User: How does this 93-residue minibinder sit on its target, a C-type lectin domain-containing protein from Littorina saxatilis?

Target: MRLGLLTVGLLLPMIDSGVNARRCPDSWTRSGSKCFALVRDKQHWPEAQMTCEVLGGDLAVISNSVENRVVGNMLAVTGTAEAWIGLHDLLTERHFVWRKTNRVPTYTNWNDNQPDNWKGIEHCVTMRRSQKWNDVRSSASLPFVCETGQ

Starting binder: MTFVEEMFADGEKIKNGEKPKYSDREIFLKVLNYFLKDNQELKSQIDEEKSSAKIQLLRNPKTGKDDILQISMNLTTKKGEPMTHPVIYFLKQ

In silico complex, binder last:
């Protein structure tokens, strides 16, 4: 029984030969072709995106349940209750898109009754330690997850 | 000094080729305790002898200064299975 916990969803850093740009920096957490890292400093969402860019990436895009679990496990191991990811509706209210790709998500893991932005307030998206997503005002100051690679 | 300040100081020594204040084992234990102090269930599953942490001070291209601290953990469970390798950044001010 190796499943059902953080230990069963672990991904090790790997170096792929013959594939461009998808290699993680040695210290970033790999999930498929993407690498994730946590910034513990608390920043509002737009500043968090700028910091990810300084680190060579973008606020994280979560494209599937494996990536969601990898990031969620990172939050759990570091004692991080909530962190920004790269989803937002800042350009068009109630129209959530990933900032990096400007595409609507095909995978979601919203917390129950979320997103709650239908009150007409612009929001950005967090992941909680539960691995579920919430919409939160972009001005909130939170840790955040960066990604790099393709 | 706070945990973060201590890790910045040792990160600077490591980058400069100087002897850090803390050994690799001491750094790992400080990192583990800092992040997992409130999660004793998970902490109890970690094989401390097979696990490690690394700190590295990095240049911030925006400031031109060495003011980015990277902490990475290589955690292994007592069952011998690897866990997620969390990578954490702190910014200096």
């Amino acid at each position: 029984m190796r499943l059902g916990l953080l230990t069963v969803g672990l991904l090790l850093p790997m170096i792929d030969s013959g594939v461009n740009a998808r290699r993680c920096p040695d210290s970033w957490t790999r999930s498929g072709s993407k690498c994730f890292a946590l910034v513990r400093d608390k920043q509002h969402w737009p500043e968090a995106q700028m910091t990810c860019e300084v680190l060579g990436g973008d606020l994280a895009v979560i494209s599937n349940s494996v990536e969601n679990r990898v990031v969620g496990n990172m939050l759990a191991v570091t004692g991080t209750a909530e962190a920004w990811i790269g989803l937002h509706d800042l350009l068009t209210e109630r129209h959530f898109v990933w900032r990096k790709t400007n595409r609507v998500p095909t995978y979601t893991n919203w917390n129950d009754n979320q997103p709650d932005n239908w009150k007409g307030i612009e929001h950005c998206v967090t992941m909680r330690r539960s691995q579920k997503w919430n919409d939160v005002r972009s001005s909130a100051s939170l840790p955040f997850v960066c990604e790099t690679g393709q | 000094m706070t945990f973060v300040e201590e890790m910045f100081a040792d990160g600077e020594k490591i980058k400069n080729g100087e002897k850090p204040k803390y050994s690799d084992r001491e750094i790992f234990l400080k990192v583990l305790n800092y992040f997992l102090k409130d999660n004793q269930e998970l902490k109890s599953q970690i094989d401390e002898e097979k696990s490690s942490a690394k700190i590295q001070l990095l240049r911030n291209p925006k400031t031109g200064k060495d003011d980015i601290l990277q902490i990475s953990m290589n955690l292994t469970t007592k069952k011998g299975e690897p866990m997620t390798h969390p990578v954490i950044y702190f910014l200096k001010q």

Model: All structures and effects discussed here are computed predictions, and real binding may differ. The binder's third strand runs along a target strand, with V87 and Y89 making backbone hydrogen bonds to target L38, and Y89 also to target R40. The Y89 ring lies against target W28, A37, V39 and L55. Binder helix residues F35, L36 and L42 cover the area around target V77 and T78, and a binder loop rests on target V54. Each step is compared with the best design so far, the reference.

User: What comes of K62Q, L75Q and Y89F? K62 touches target V54, L75 grazes target V77, and Y89 adds a hydrogen bond with target W28 to its ring contacts.

Model: Predicted binding is weaker, so the reference stays. The binder sits differently: F89 moves to target M50, T51 and V54, Q62 meets target W28 and the L55 backbone, and Q75 has no stable partner. No single mutation can be blamed.

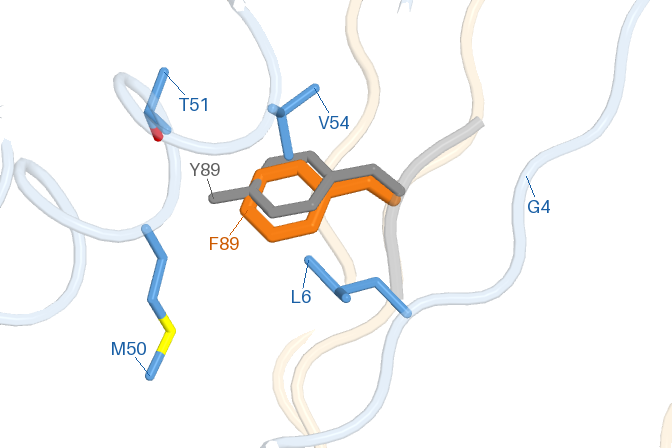
Y89F near target M50, T51 and V54, with the old binder overlaid on the new pose, the old side chain gray, the new one orange and target residues blue. In every panel, a dashed line is a polar contact in that particular model; only those that persist from model to model count as bonds in the text.

User: And L91K? L91 lies against target D41 and hydrogen-bonds to it through the backbone.

Model: The predicted effect is strongly negative, and the binder cannot be placed reliably. Lysine beside aspartate might seem attractive, but leucine's nonpolar packing may matter more here.

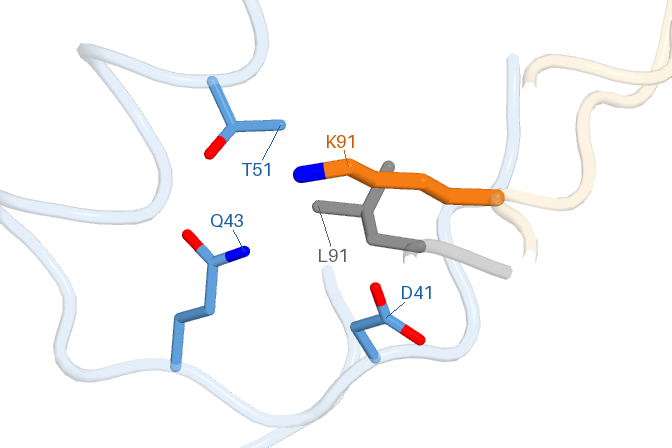
L91K beside target D41, Q43 and T51.

User: What about F35H, L36W and T84L? F35 contacts target R40 and T78, L36 target V77, and T84 target T29.

Model: Predicted binding is much weaker, with no dependable arrangement. A more polar residue at 35 or a bulkier one at 36 could spoil the helix's fit, though the mutations are not separated.

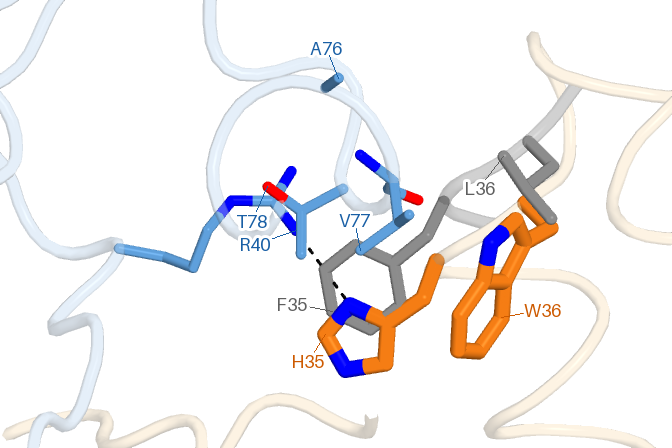
F35H and L36W with target R40, A76, V77 and T78.

User: Binder loop residue N39 only brushes target A76. What does N39D do?

Model: Predicted binding is stronger, and this becomes the reference. D39 has no consistent target contact, but the binder shifts and its L75 settles against target V77. That packing may help, although the contacts do not explain how aspartate brings it about.

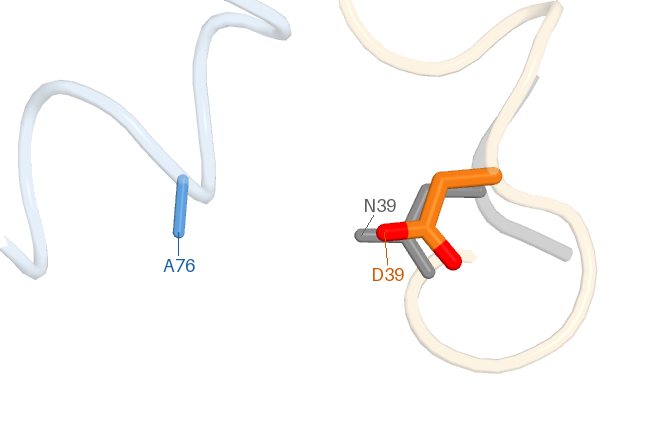
N39D near target A76.

User: In this reference, V87 touches target A37 and pairs with the backbone of target L38. How does V87Y fare?

Model: It has a large negative predicted effect. The backbone bond survives and binder M73 gains contact with target V77, but the packing against target A37 is gone. Tyrosine is probably too big for valine's space.

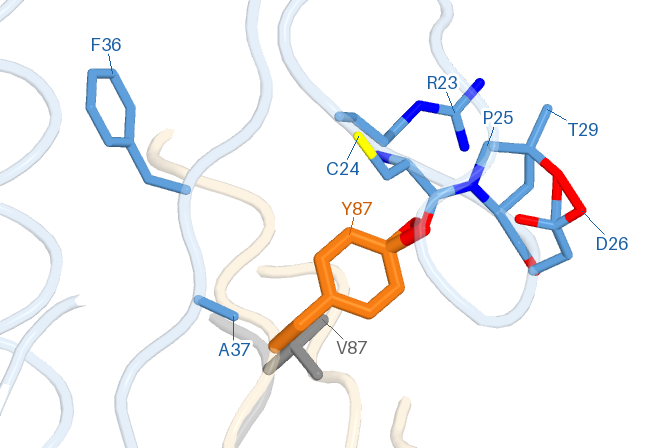
V87Y among target D26, T29, F36 and A37.

User: What about N60K, P61I and I88T? N60 grazes target V54, P61 rests on it, and I88 contacts target L38, R40 and T78.

Model: Binding is predicted to be far weaker, and no trustworthy placement emerges. Losing proline may loosen the loop, and threonine offers less nonpolar surface than isoleucine, but neither cause is isolated.

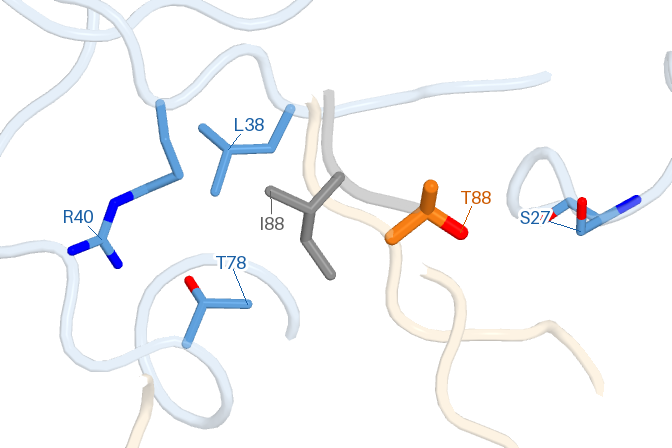
I88T overlaid on the earlier pose, with target S27, L38, R40 and T78.

User: And V87W, replacing the valine that lies on target A37 and pairs with target L38?

Model: Predicted binding is much weaker, leaving the binder's position uncertain. Together with V87Y, this suggests that the spot over target A37 has little room for a large ring.

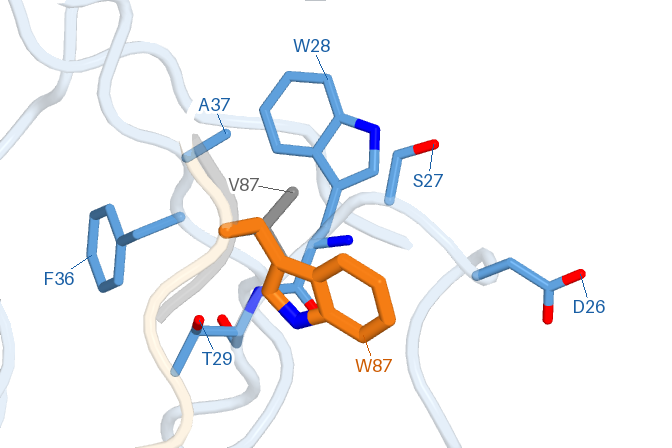
V87W among target S27, W28, F36 and A37.

User: M83, on the binder's third strand, just reaches target V77. What happens with M83F?

Model: The predicted effect is positive, so M83F joins N39D in the reference. The binder shifts, and F83 presses against target V77 while forming a backbone hydrogen bond with target M14. A rigid ring plausibly covers this nonpolar helix surface better than flexible methionine.

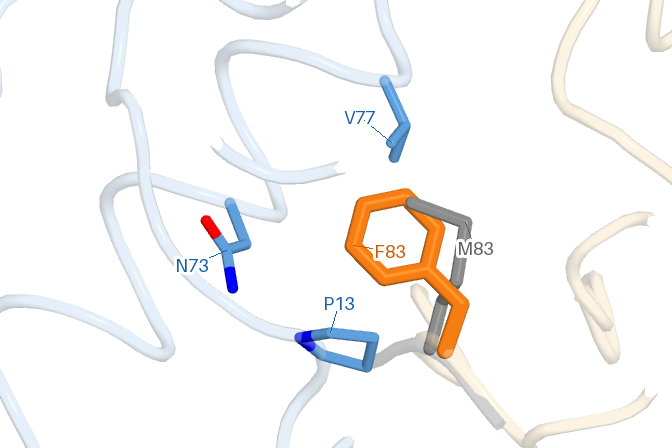
M83F near target P13, N73 and V77, with the old binder overlaid on the new pose.

User: What about D39L, I68V and F90M? D39 now forms a salt bridge with target R129, I68 touches target L55, and F90 lies on target R40.

Model: This step makes predicted binding far weaker, with no reliable complex. Leucine cannot keep the salt bridge, valine shortens the reach at 68, and methionine removes a ring from beside arginine. Any of these could contribute.

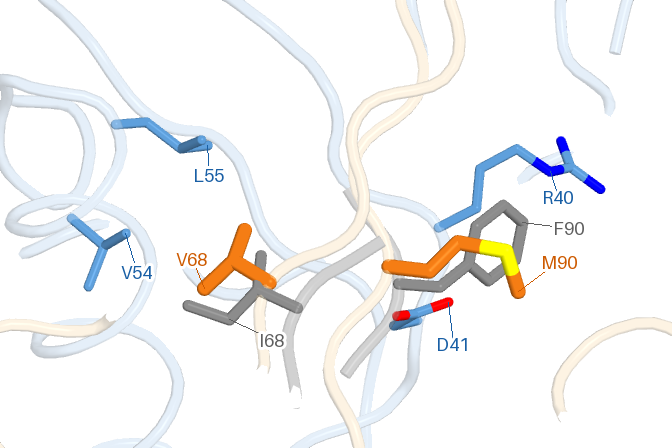
I68V and F90M with target R40, D41, V54 and L55.

User: I88 sits against target L38, R40 and T78. What does I88Y do?

Model: The predicted effect is strongly negative, and the binder finds no convincing position. With the strand aligned as it is, tyrosine may fit poorly into isoleucine's space.

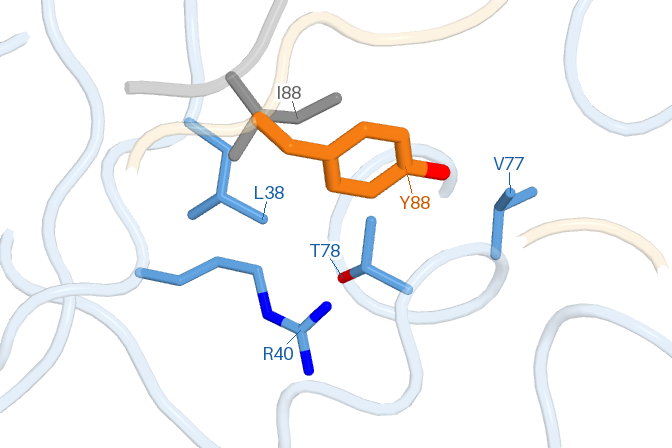
I88Y with target L38, R40, V77 and T78.

User: And Y89F alone? Y89 hydrogen-bonds to target W28 and nestles among target W28, A37, V39 and L55.

Model: Predicted binding is about the same, and the reference keeps tyrosine. Despite a shift in pose, F89 retains the ring contacts and backbone bonds, so the hydroxyl appears dispensable. The first step's loss may therefore involve its other mutations or its different background.

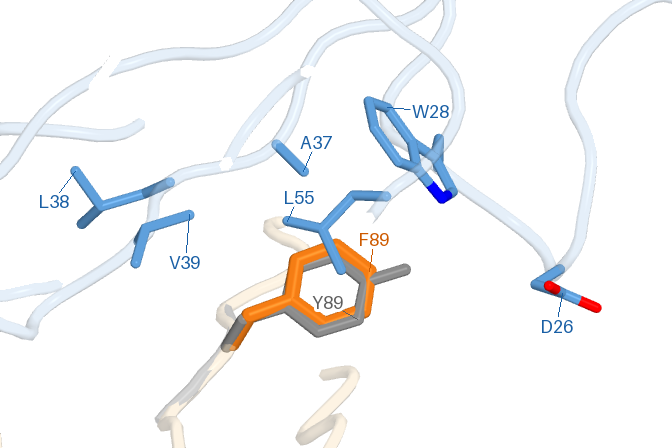
Y89F among target W28, A37, V39 and L55.

User: What about H85V, P86A and I88Y together? The H85 backbone bonds to target T29, P86 touches target V77, and I88 contacts target L38, R40 and T78.

Model: Predicted binding is much stronger, and all three mutations enter the reference. The pose changes, with the strand's pairing slipping by one residue. Y88 takes over Y89's role, lying among target W28, A37, V39 and L55 and hydrogen-bonding to target W28 and the L38 and R40 backbone. A86 pairs with the backbone of target S27 and L38, while V85 covers target M74 and T78.

Alanine supplies a backbone NH that proline lacks, which may permit this alignment and explain why I88Y fares so differently alone. The individual contributions remain unresolved.

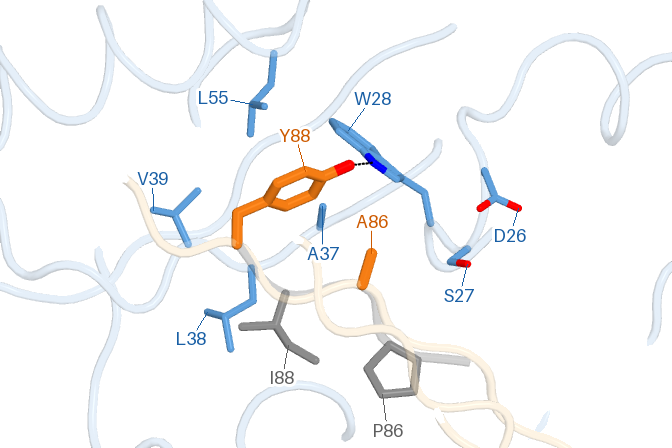
I88Y and P86A with target S27, W28, A37, L38, V39 and L55, the old binder overlaid on the new pose.

User: What follows from M73L, L75V and Y88F? M73 and L75 both touch target V77, and Y88 holds the site beside target W28.

Model: The predicted effect is roughly neutral, so the reference stands. F88 keeps the ring packing and backbone bonds, again suggesting that the hydroxyl is optional. V75 still contacts target V77, while L73 only skims it. Binder Q56 gains a hydrogen bond to target D26, perhaps offsetting the loss of F35's backbone bond to target G79 and L42's contact with target V77.

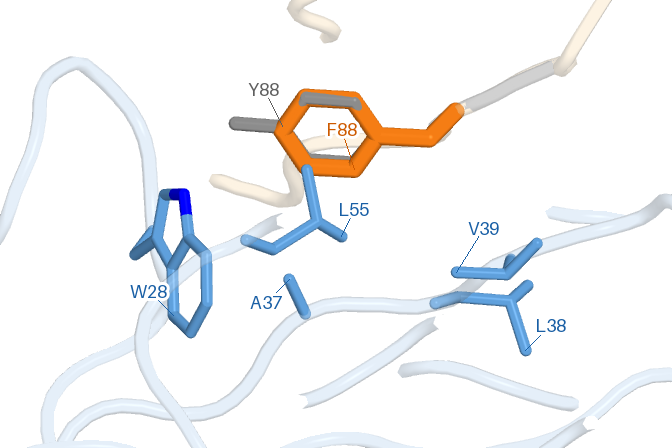
Y88F among target W28, A37, L38, V39 and L55.

User: Q45, in the binder's third helix, lightly touches target L5. How about Q45R?

Model: Predicted binding hardly changes, and the mutation is not kept. R45 finds no lasting partner, probably because it lies at the fringe of the interface.

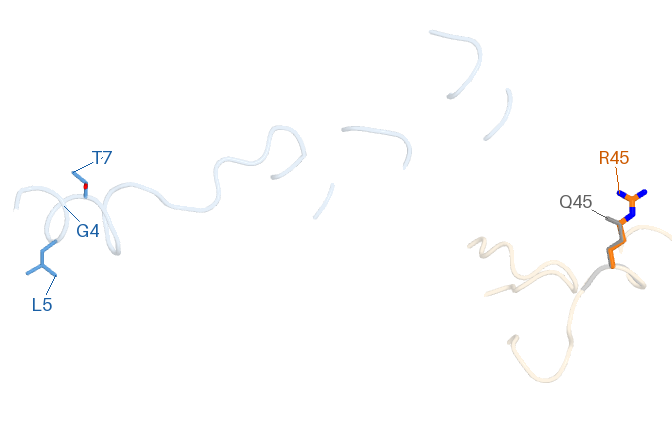
Q45R near target G4, L5 and T7.

User: And K54Q, K79E and F83L? K54 forms a salt bridge with target D26, K79 has no regular contact, and F83 now covers target T29, N73, M74 and V77.

Model: Binding is predicted to be similar, and the reference is retained. Neither Q54 nor E79 engages the target steadily, L83 keeps only target N73 and V77, and binder V85 loses target T78. The contacts do not explain why these losses cost so little.

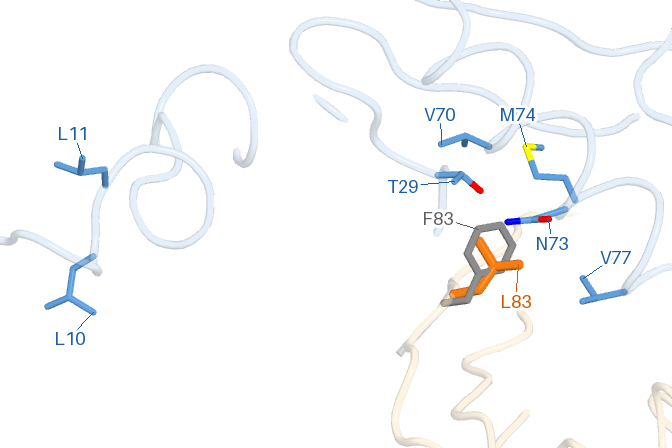
F83L with target T29, V70, N73, M74 and V77.

User: E41, in the binder's third helix, has no stable target contact. What does E41K do?

Model: The predicted effect is neutral, so E41 stays. Lysine also finds no steady partner, which likely makes the charge reversal unimportant.

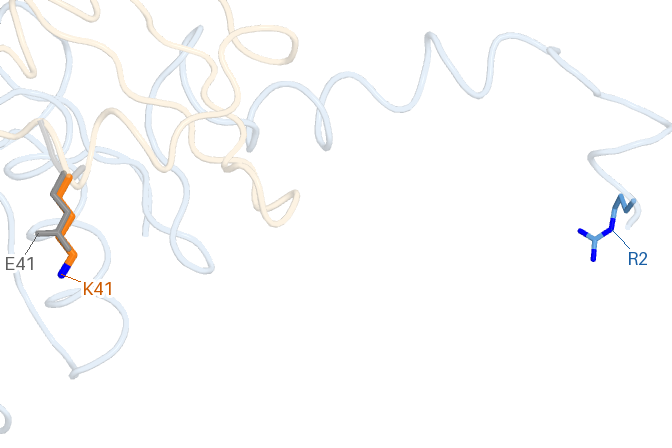
E41K near target R2.

User: Which design comes out best overall?

Model: The one carrying N39D, M83F, H85V, P86A and I88Y. Its predicted binding is much stronger than the starting design's, and its interface is modelled with confidence.

Final binder: MTFVEEMFADGEKIKNGEKPKYSDREIFLKVLNYFLKDDQELKSQIDEEKSSAKIQLLRNPKTGKDDILQISMNLTTKKGEPFTVAVYYFLKQ

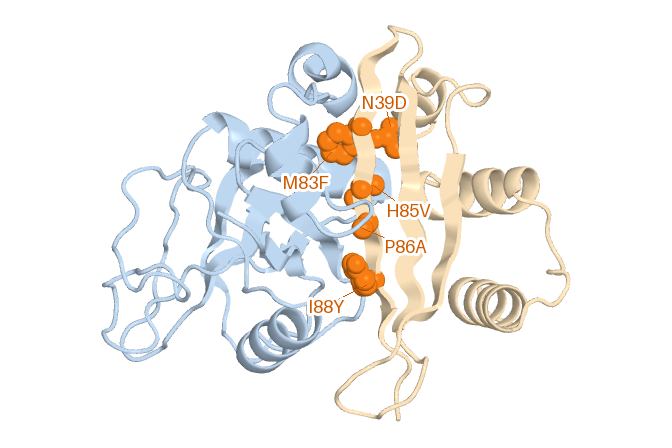
The whole final complex, with the target pale blue, the binder pale orange and side chains that differ from the start as orange spheres.

User: So what does this target want from a binder?

Model: The predictions favor a strand that pairs with the backbone of target S27, L38 and R40. In the final alignment, it has a small residue with a free backbone NH at binder position 86, and tyrosine or phenylalanine at 88 against target W28, A37, V39 and L55. Binder V87 and Y89 flank target R40, and F90 extends the nonpolar cover to target T51 and V54.

They also favor nonpolar side chains over target M74, V77 and T78, supplied by binder positions 35, 36, 75, 83 and 85. Aspartate suits binder position 39, where it ends up bridging to target R2 and R129, while charge changes at binder 41, 45, 54 and 79 appear to matter little.

The predictions argue against large rings in the small spot that binder V87 originally fills, lysine in place of the nonpolar residue beside target D41, and probably proline within the pairing strand. These preferences seem to follow the site on the target, so a side chain that fits poorly in one strand alignment can anchor another.